# Recognition of a DUF1659 domain by a minibinder

The target is a DUF1659 domain-containing protein from Anaeromicrobium.

Target sequence: MINMAVTSQSKSTKFKIVYSLGLDKDGKEVKKTKTYSNLKHNASNEDVYAVASSLIGLQSNTALEVAKLNESELISE

Starting binder: SSSAELAANLQKVLEDPSIAKALADFFENKKVKISYKNVDDKDEFFAKFVEKLLEKKEENGDKTITLEDIEDVLEELADELDITIEIFDAND

Here is the predicted structure of the unmutated complex.
Amino acid sequence: MINMAVTSQSKSTKFKIVYSLGLDKDGKEVKKTKTYSNLKHNASNEDVYAVASSLIGLQSNTALEVAKLNESELISE
Amino acid sequence: SSSAELAANLQKVLEDPSIAKALADFFENKKVKISYKNVDDKDEFFAKFVEKLLEKKEENGDKTITLEDIEDVLEELADELDITIEIFDAND
């Protein structure tokens, strides 16, 4: 049987913050997402969260979610 | 643009864990309320905030920054941009 290995190679990091803008006229929550792209792939979760928390703390909208997004290429050897 | 400037400055902070840790410690212990009456683009404010933090660290001889340093930067920005910034203890 052929020995097939799949590896991954990190390419980029982004993070996003989802904010609540309050309720619309129908009582539904209005959301806005801010995405910060083109970060080096080695940014740690802790550092990204600390930066996101600072951005959140310097504005008045409630943050609903902080997400780190890593893109990886999958390679079959 | 102010968004591109912010992205570049955030990259510099992510490369320096001591700033990220100081910011985390600050917002764990403090609450900040900002009136943005004269600021149309909040990314411009954030870019200037990060820029001044990087400058403050350089002034400290590339040592870490303190909670007092962050408060000083916020006060400098308030004066520079003619805005009101209020800083409270998180446990008040």

All structures and binding changes described here are computed predictions, not measurements.

## The binder's first two helices

The first trial makes V13K, and the binder is predicted to hold the target far more loosely. Binder V13, in helix 1, only grazes target V51, and with lysine there no reliable bound structure emerges. A charge may be unwelcome beside this nonpolar patch. The starting binder remains the working design.

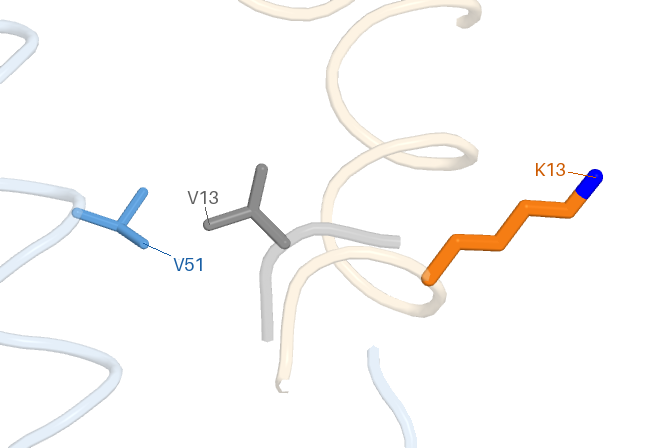
V13K near target V51, laid onto the earlier pose, with the old side chain gray, the new one orange and the target blue. These views use one predicted model apiece and draw its polar contacts as dashes; the text follows the consensus of the predictions, so the two can differ.

With P17I, predicted binding goes down. Binder P17, in helix 2, brushes target D47, and the variant cannot be placed with confidence. So faint a contact explains little, although proline's rigid ring may help set the turn between the helices. Proline stays.

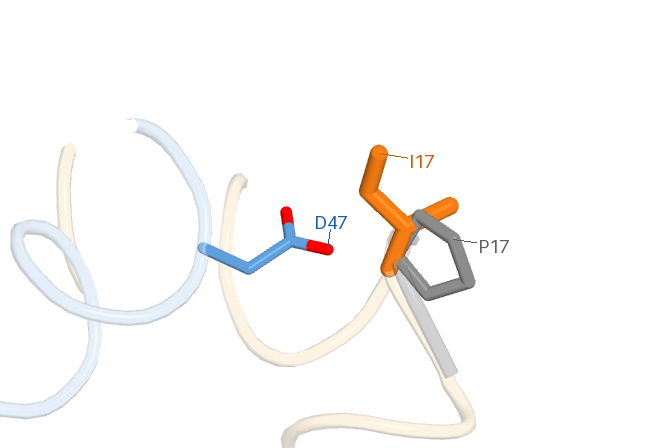
P17I beside target D47.

Given E15I, modelled binding drops. Binder E15, in helix 1, forms a salt bridge with target K40, which isoleucine cannot do. The variant's placement is uncertain, but the missing charge pair is a plausible cause, and glutamate is retained.

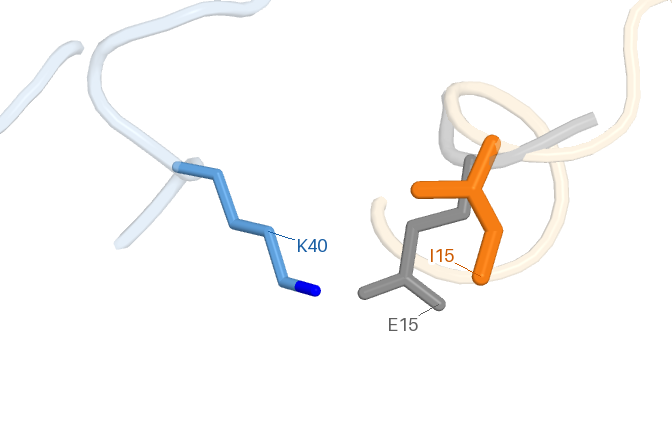
E15I beside target K40.

Carrying E15L/P17E/F27L/L74F, the modelled complex appears much less stable and is set aside. The binder gives up its partner for target K40 and the ring of F27, which lies across target S54, G57 and L58. P17 and L74 had only glanced off target D47 and L58, respectively. With no trustworthy structure, the loss cannot be assigned to one mutation.

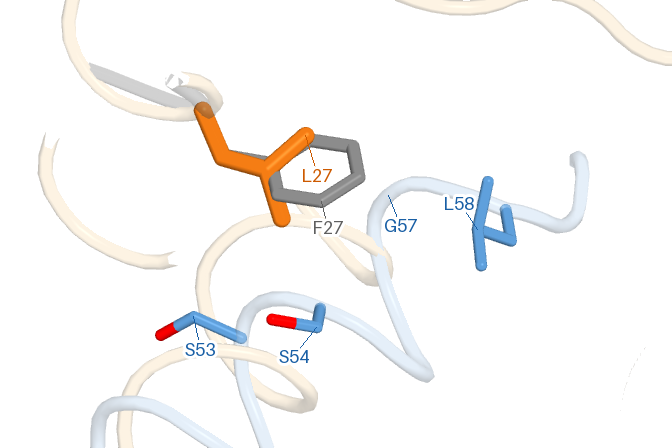
F27L, laid onto the earlier pose, with target S53, S54, G57 and L58.

Variant Q11W/V32S/D43E/F45E shows a large loss in predicted affinity, and its position on the target is unresolved. In the working design, Q11 rests against target L39 and K40, V32 skims G57 and L58, D43 pairs with K34, and F45 meets L58. Crowding by tryptophan or a charge beside target L58 could each contribute. None of the mutations is kept.

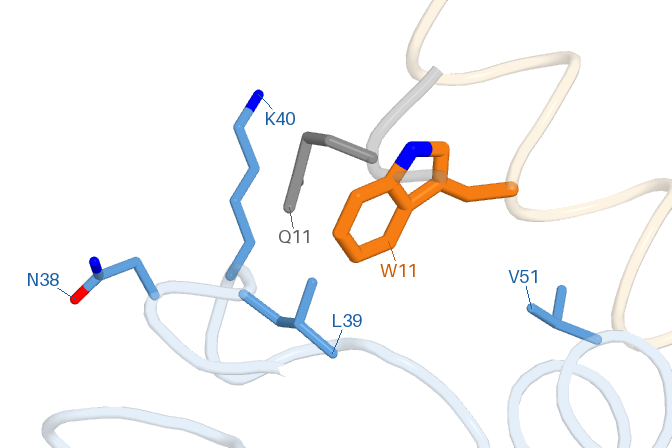
Q11W, laid onto the earlier pose, with target N38, L39, K40 and V51.

With A7E, the binder is predicted to grip the target more tightly. Alanine at this helix 1 position has no lasting contact, whereas glutamate reaches target Y36 and S37 and hydrogen-bonds to the S37 backbone. Binder E15 also settles against target K40. The longer side chain seems to suit the end of the target strand, offering both a surface to lean on and a hydrogen-bond acceptor. A7E enters the working design.

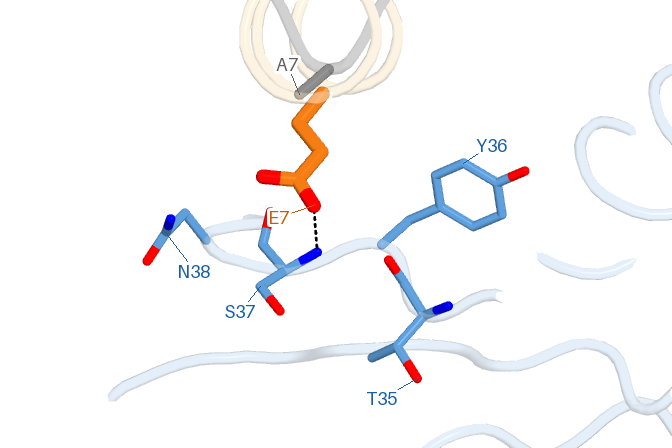
A7E with target T35, Y36, S37 and N38.

For L6E/L23R/F27M/I34T, computed binding goes down sharply, leaving no dependable structure. All these binder residues had supplied nonpolar contact: L6 to target Y36, L23 to S54, F27 to S54, G57 and L58, and I34 to L58. Making much of that surface polar or charged is a likely cause, though the mutations cannot be separated here. The working design stands.

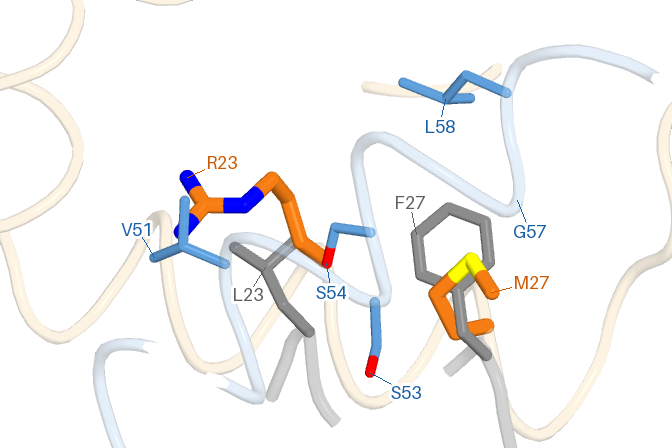
F27M and L23R with target V51, S53, S54, G57 and L58.

Given A20V, predicted binding rises greatly, and the mutation is carried forward. Valine in helix 2 lies against target D47, just as alanine did. Elsewhere, binder K42 now meets target Q59, while L10 leaves target V51 and E15 loses its close fit to K40 but keeps the salt bridge. The contacts do not explain so large a gain; valine may simply fill the space beside the target helix better.

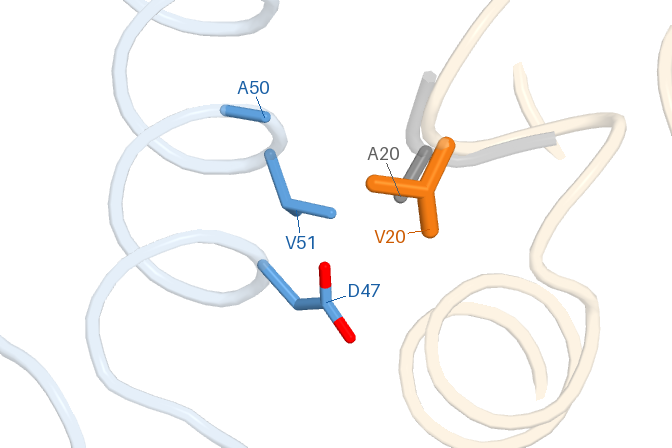
A20V with target D47, A50 and V51.

## Around target L58

Carrying F46L, the modelled complex appears about as stable as the working design. Binder F46, in helix 3, spans target L55, L58 and Q59, while leucine reaches only L58. Binder L10 also parts from target F15, and K42 from Q59. The ring's wider reach therefore seems dispensable, but the mutation offers no advantage and is not adopted.

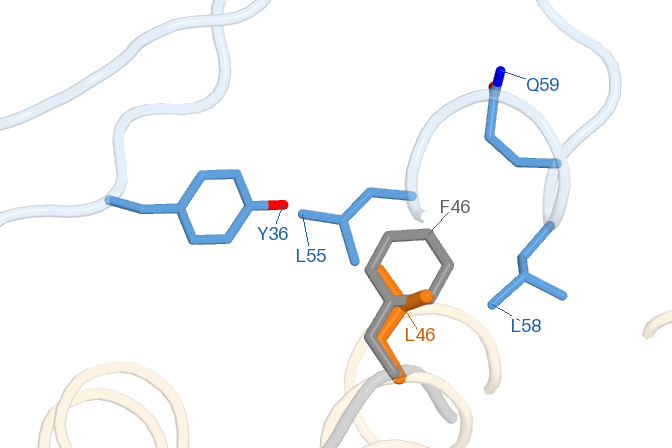
F46L with target Y36, L55, L58 and Q59.

Variant I34A shows a loss in predicted affinity. Binder I34, in strand 1, presses against target L58, and alanine is too short to keep that contact. Binder V32 gains a backbone-to-backbone hydrogen bond with target G57, while K42 leaves Q59. The new bond apparently cannot replace the nonpolar cover over L58, so isoleucine stays.

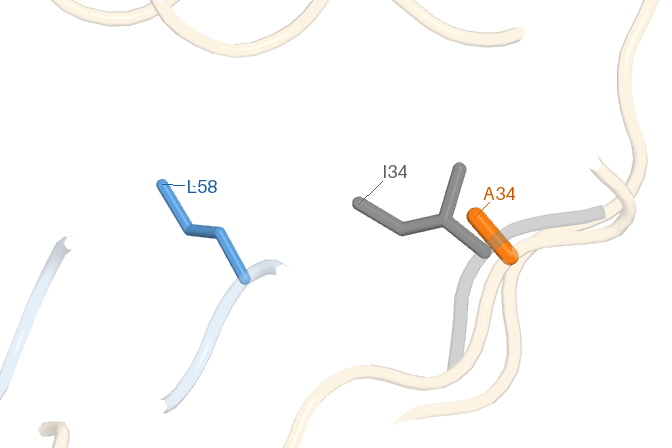
I34A beside target L58.

With E15K/V32L/D43N/F46W, the binder is predicted to attach far more weakly, and no credible arrangement is found. Lysine at binder position 15 would face the like charge of target K40. D43, which pairs with target K34 and hydrogen-bonds to target Y36, loses its charge. V32 and F46 both grow where they meet target L58. Disrupted charge pairs and crowding are both plausible, and the set is discarded.

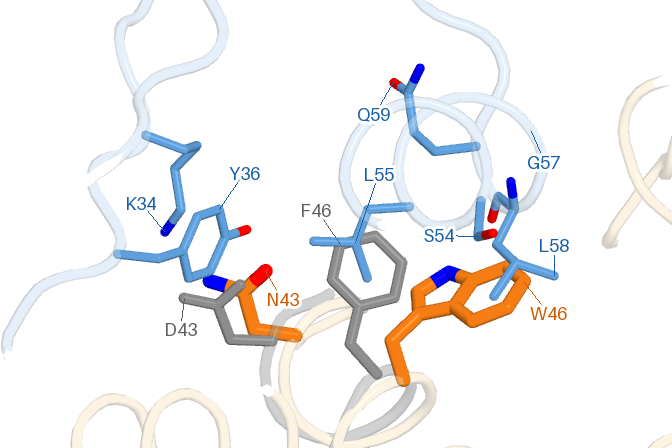
F46W and D43N, laid onto the earlier pose, with target K34, Y36, S54, L55, G57, L58 and Q59.

For V20Y/V32M/K42D/F46L, computed binding goes down, and the working design is unchanged. Binder Y20 hydrogen-bonds to target D47 and extends to A50 and V51. D42 trades contact with target Q59 for a salt bridge to K34, M32 stays on L58, and L46 again reaches only L58. Binder L10 gains target L55, but F27 loses S54 and I34 loses L58.

F46L alone was neutral, which casts suspicion on the other mutations or the combination. The bulky tyrosine may push the binder off its established contacts.

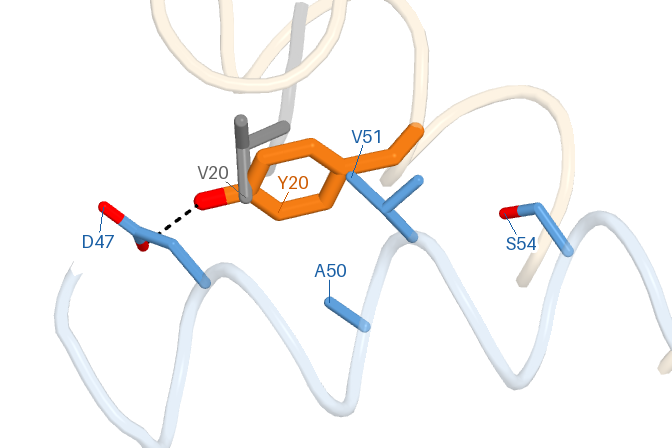
V20Y with target D47, A50, V51 and S54.

## The target strand and the interface rim

Given E7Q/V13F/V20F/F45M, modelled binding drops steeply, and the variant is rejected. Binder E7 had leaned on target Y36 and S37, hydrogen-bonding to the S37 backbone and to N38; glutamine keeps its length but not its charge. Rings replace the valines near target V51 and D47, and methionine replaces a ring beside L58. Crowding along the target helix is possible, but the structure is too uncertain to confirm it.

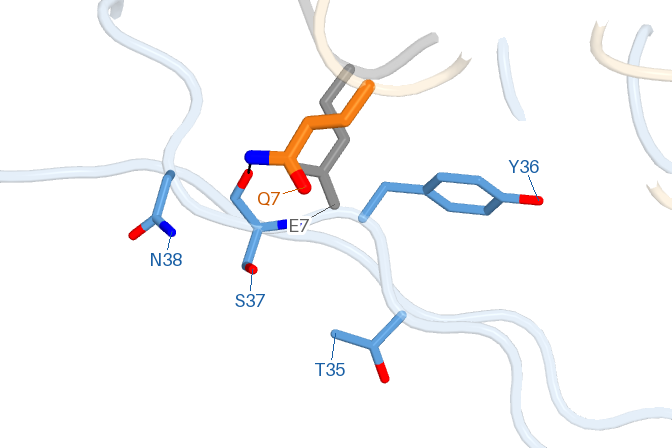
E7Q with target T35, Y36, S37 and N38.

Carrying S3Q, the predicted complex appears roughly as stable as before. Serine near the start of binder helix 1 has no regular partner, while glutamine reaches the backbone of target T35 and forms a hydrogen bond. Binder K42 meanwhile loses target Q59. An exposed hydrogen bond may gain little over one to water, and the mutation is not adopted here.

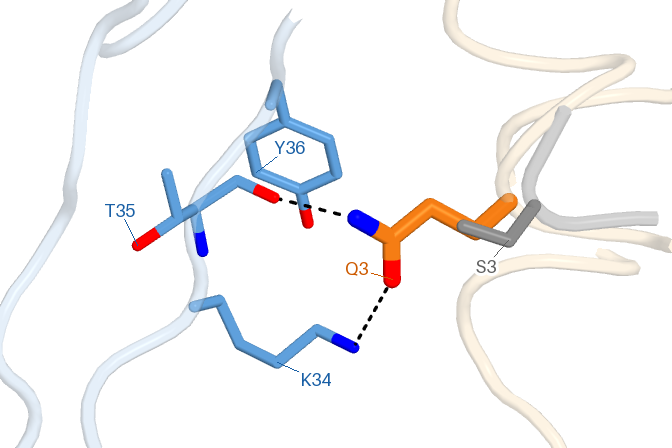
S3Q with target K34, T35 and Y36.

Variant S3Q/K42Q/F46I/E76D shows a gain in predicted affinity and becomes the working design. Binder Q3 again bonds to the target T35 backbone, Q42 only brushes Q59, and I46 holds L58 without reaching L55 or Q59. Position 76, in helix 4, has no persistent contact before or after. Binder L10 loses target F15, and F45 loses L58. These contacts do not account for the gain, and since S3Q alone was neutral, the credit belongs to the set.

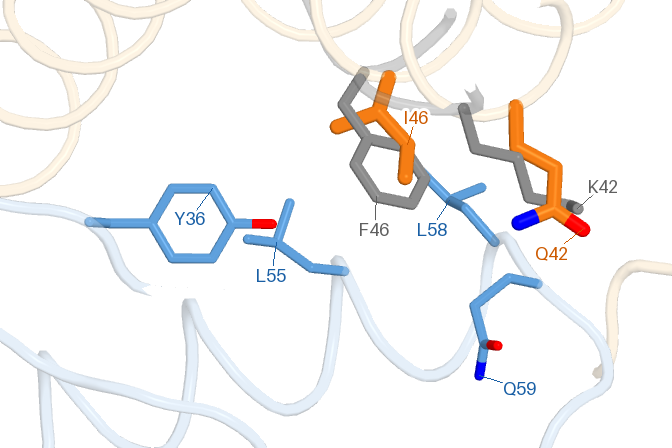
F46I and K42Q with target Y36, L55, L58 and Q59.

With Q3S/L10H/L23V/Y36F, the binder is predicted to bind far less tightly, with no convincing placement. The mutations remove the bond from binder Q3 to target T35, make L10 more polar beside target Y36, and shorten L23 over target S54. The binder's own Y36, in a loop, loses the hydroxyl that bonds to the target L58 backbone. Any of these could matter, and none is kept.

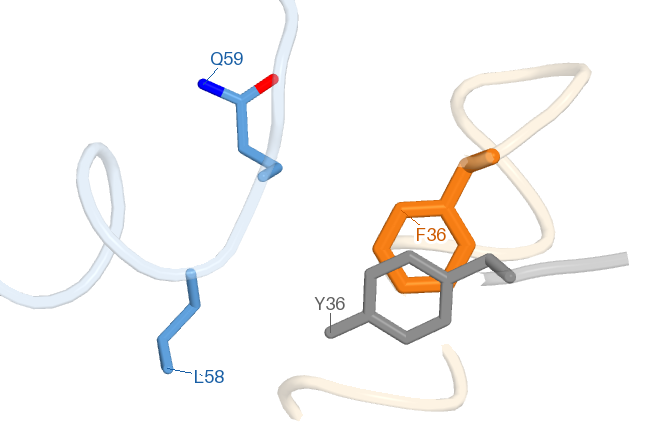
Binder Y36F with target L58 and Q59.

For K57D, computed binding stays about level. Neither lysine nor aspartate at this helix 3 position maintains contact with the target, which probably explains why reversing the charge matters so little. The working design keeps lysine.

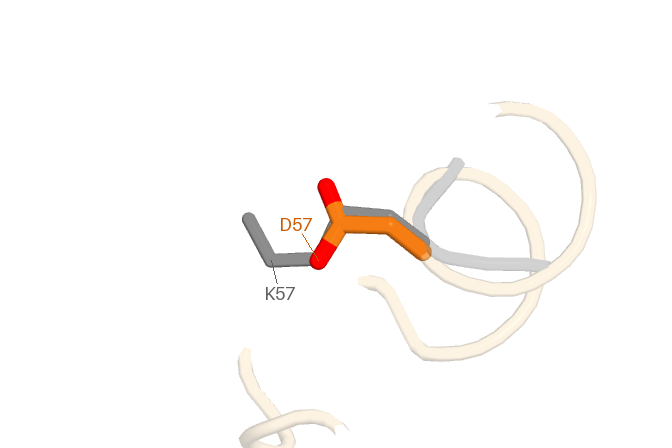
K57D, with no target residue close enough to be drawn.

Given L6E, predicted binding is essentially unchanged, and leucine is retained. Glutamate lies against target Y36 as leucine does, presumably using its methylene groups while the charge faces water. This suggests that the earlier failure of L6E/L23R/F27M/I34T owed more to the other mutations, although the background has since changed.

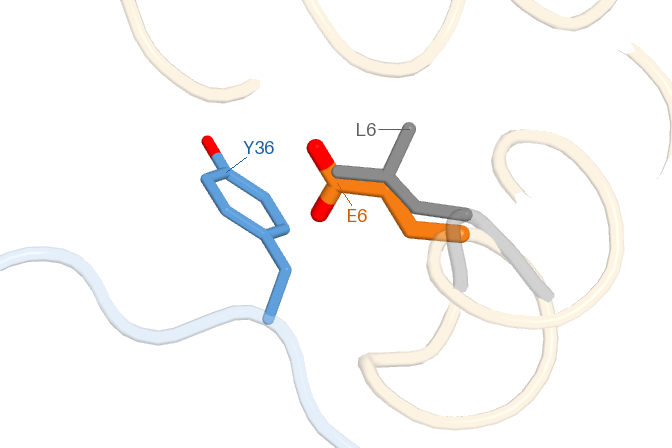
L6E beside target Y36.

## The whole interface

The best design carries S3Q/A7E/A20V/K42Q/F46I/E76D. It is predicted to bind far better than the starting binder, with a confidently modelled interface.

Final binder: SSQAELEANLQKVLEDPSIVKALADFFENKKVKISYKNVDDQDEFIAKFVEKLLEKKEENGDKTITLEDIEDVLEDLADELDITIEIFDAND

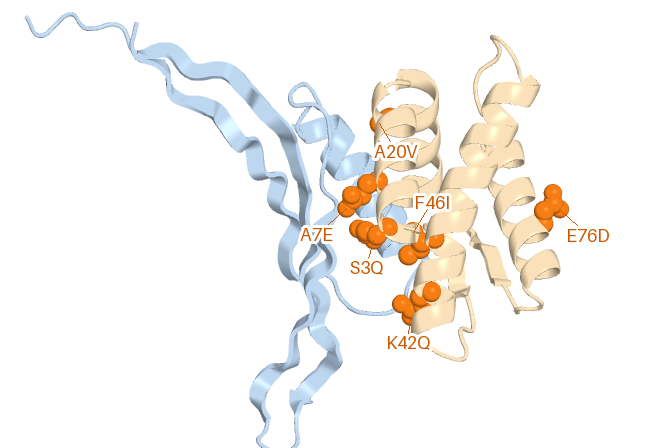
The final complex, with the target pale blue, the binder pale orange and the side chains that differ from the start as orange spheres.

The predictions favor a mostly nonpolar binder surface along the target helix from D47 to L58. Binder L14 meets target L39, D47, V48 and V51, L23 covers S54, and F27, I34, I46 and F49 surround L58. Of these, I34 has direct support from a single mutation, while position 46 does not need an aromatic ring. At binder position 20, valine is strongly preferred to alanine; aromatic residues were tried there only in combinations, which fared worse.

Along the target strand and loop, the predictions favor polar side chains with reach. Binder E7 engages target S37 and N38, and E15 pairs with K40, both supported by single mutations. The model also has binder D43 paired with target K34, and binder Q3, Q11 and Y36 bonded to the target backbone at T35, K40 and L58, respectively. Binder L6 and L10 rest on target Y36, with glutamate tolerated at position 6.

The changes to avoid, by these predictions, are lysine at binder position 13, isoleucine in place of E15 or P17, and trimming I34 to alanine. New hydrogen bonds or salt bridges also appear to be a poor trade when they come with less nonpolar cover over target L58.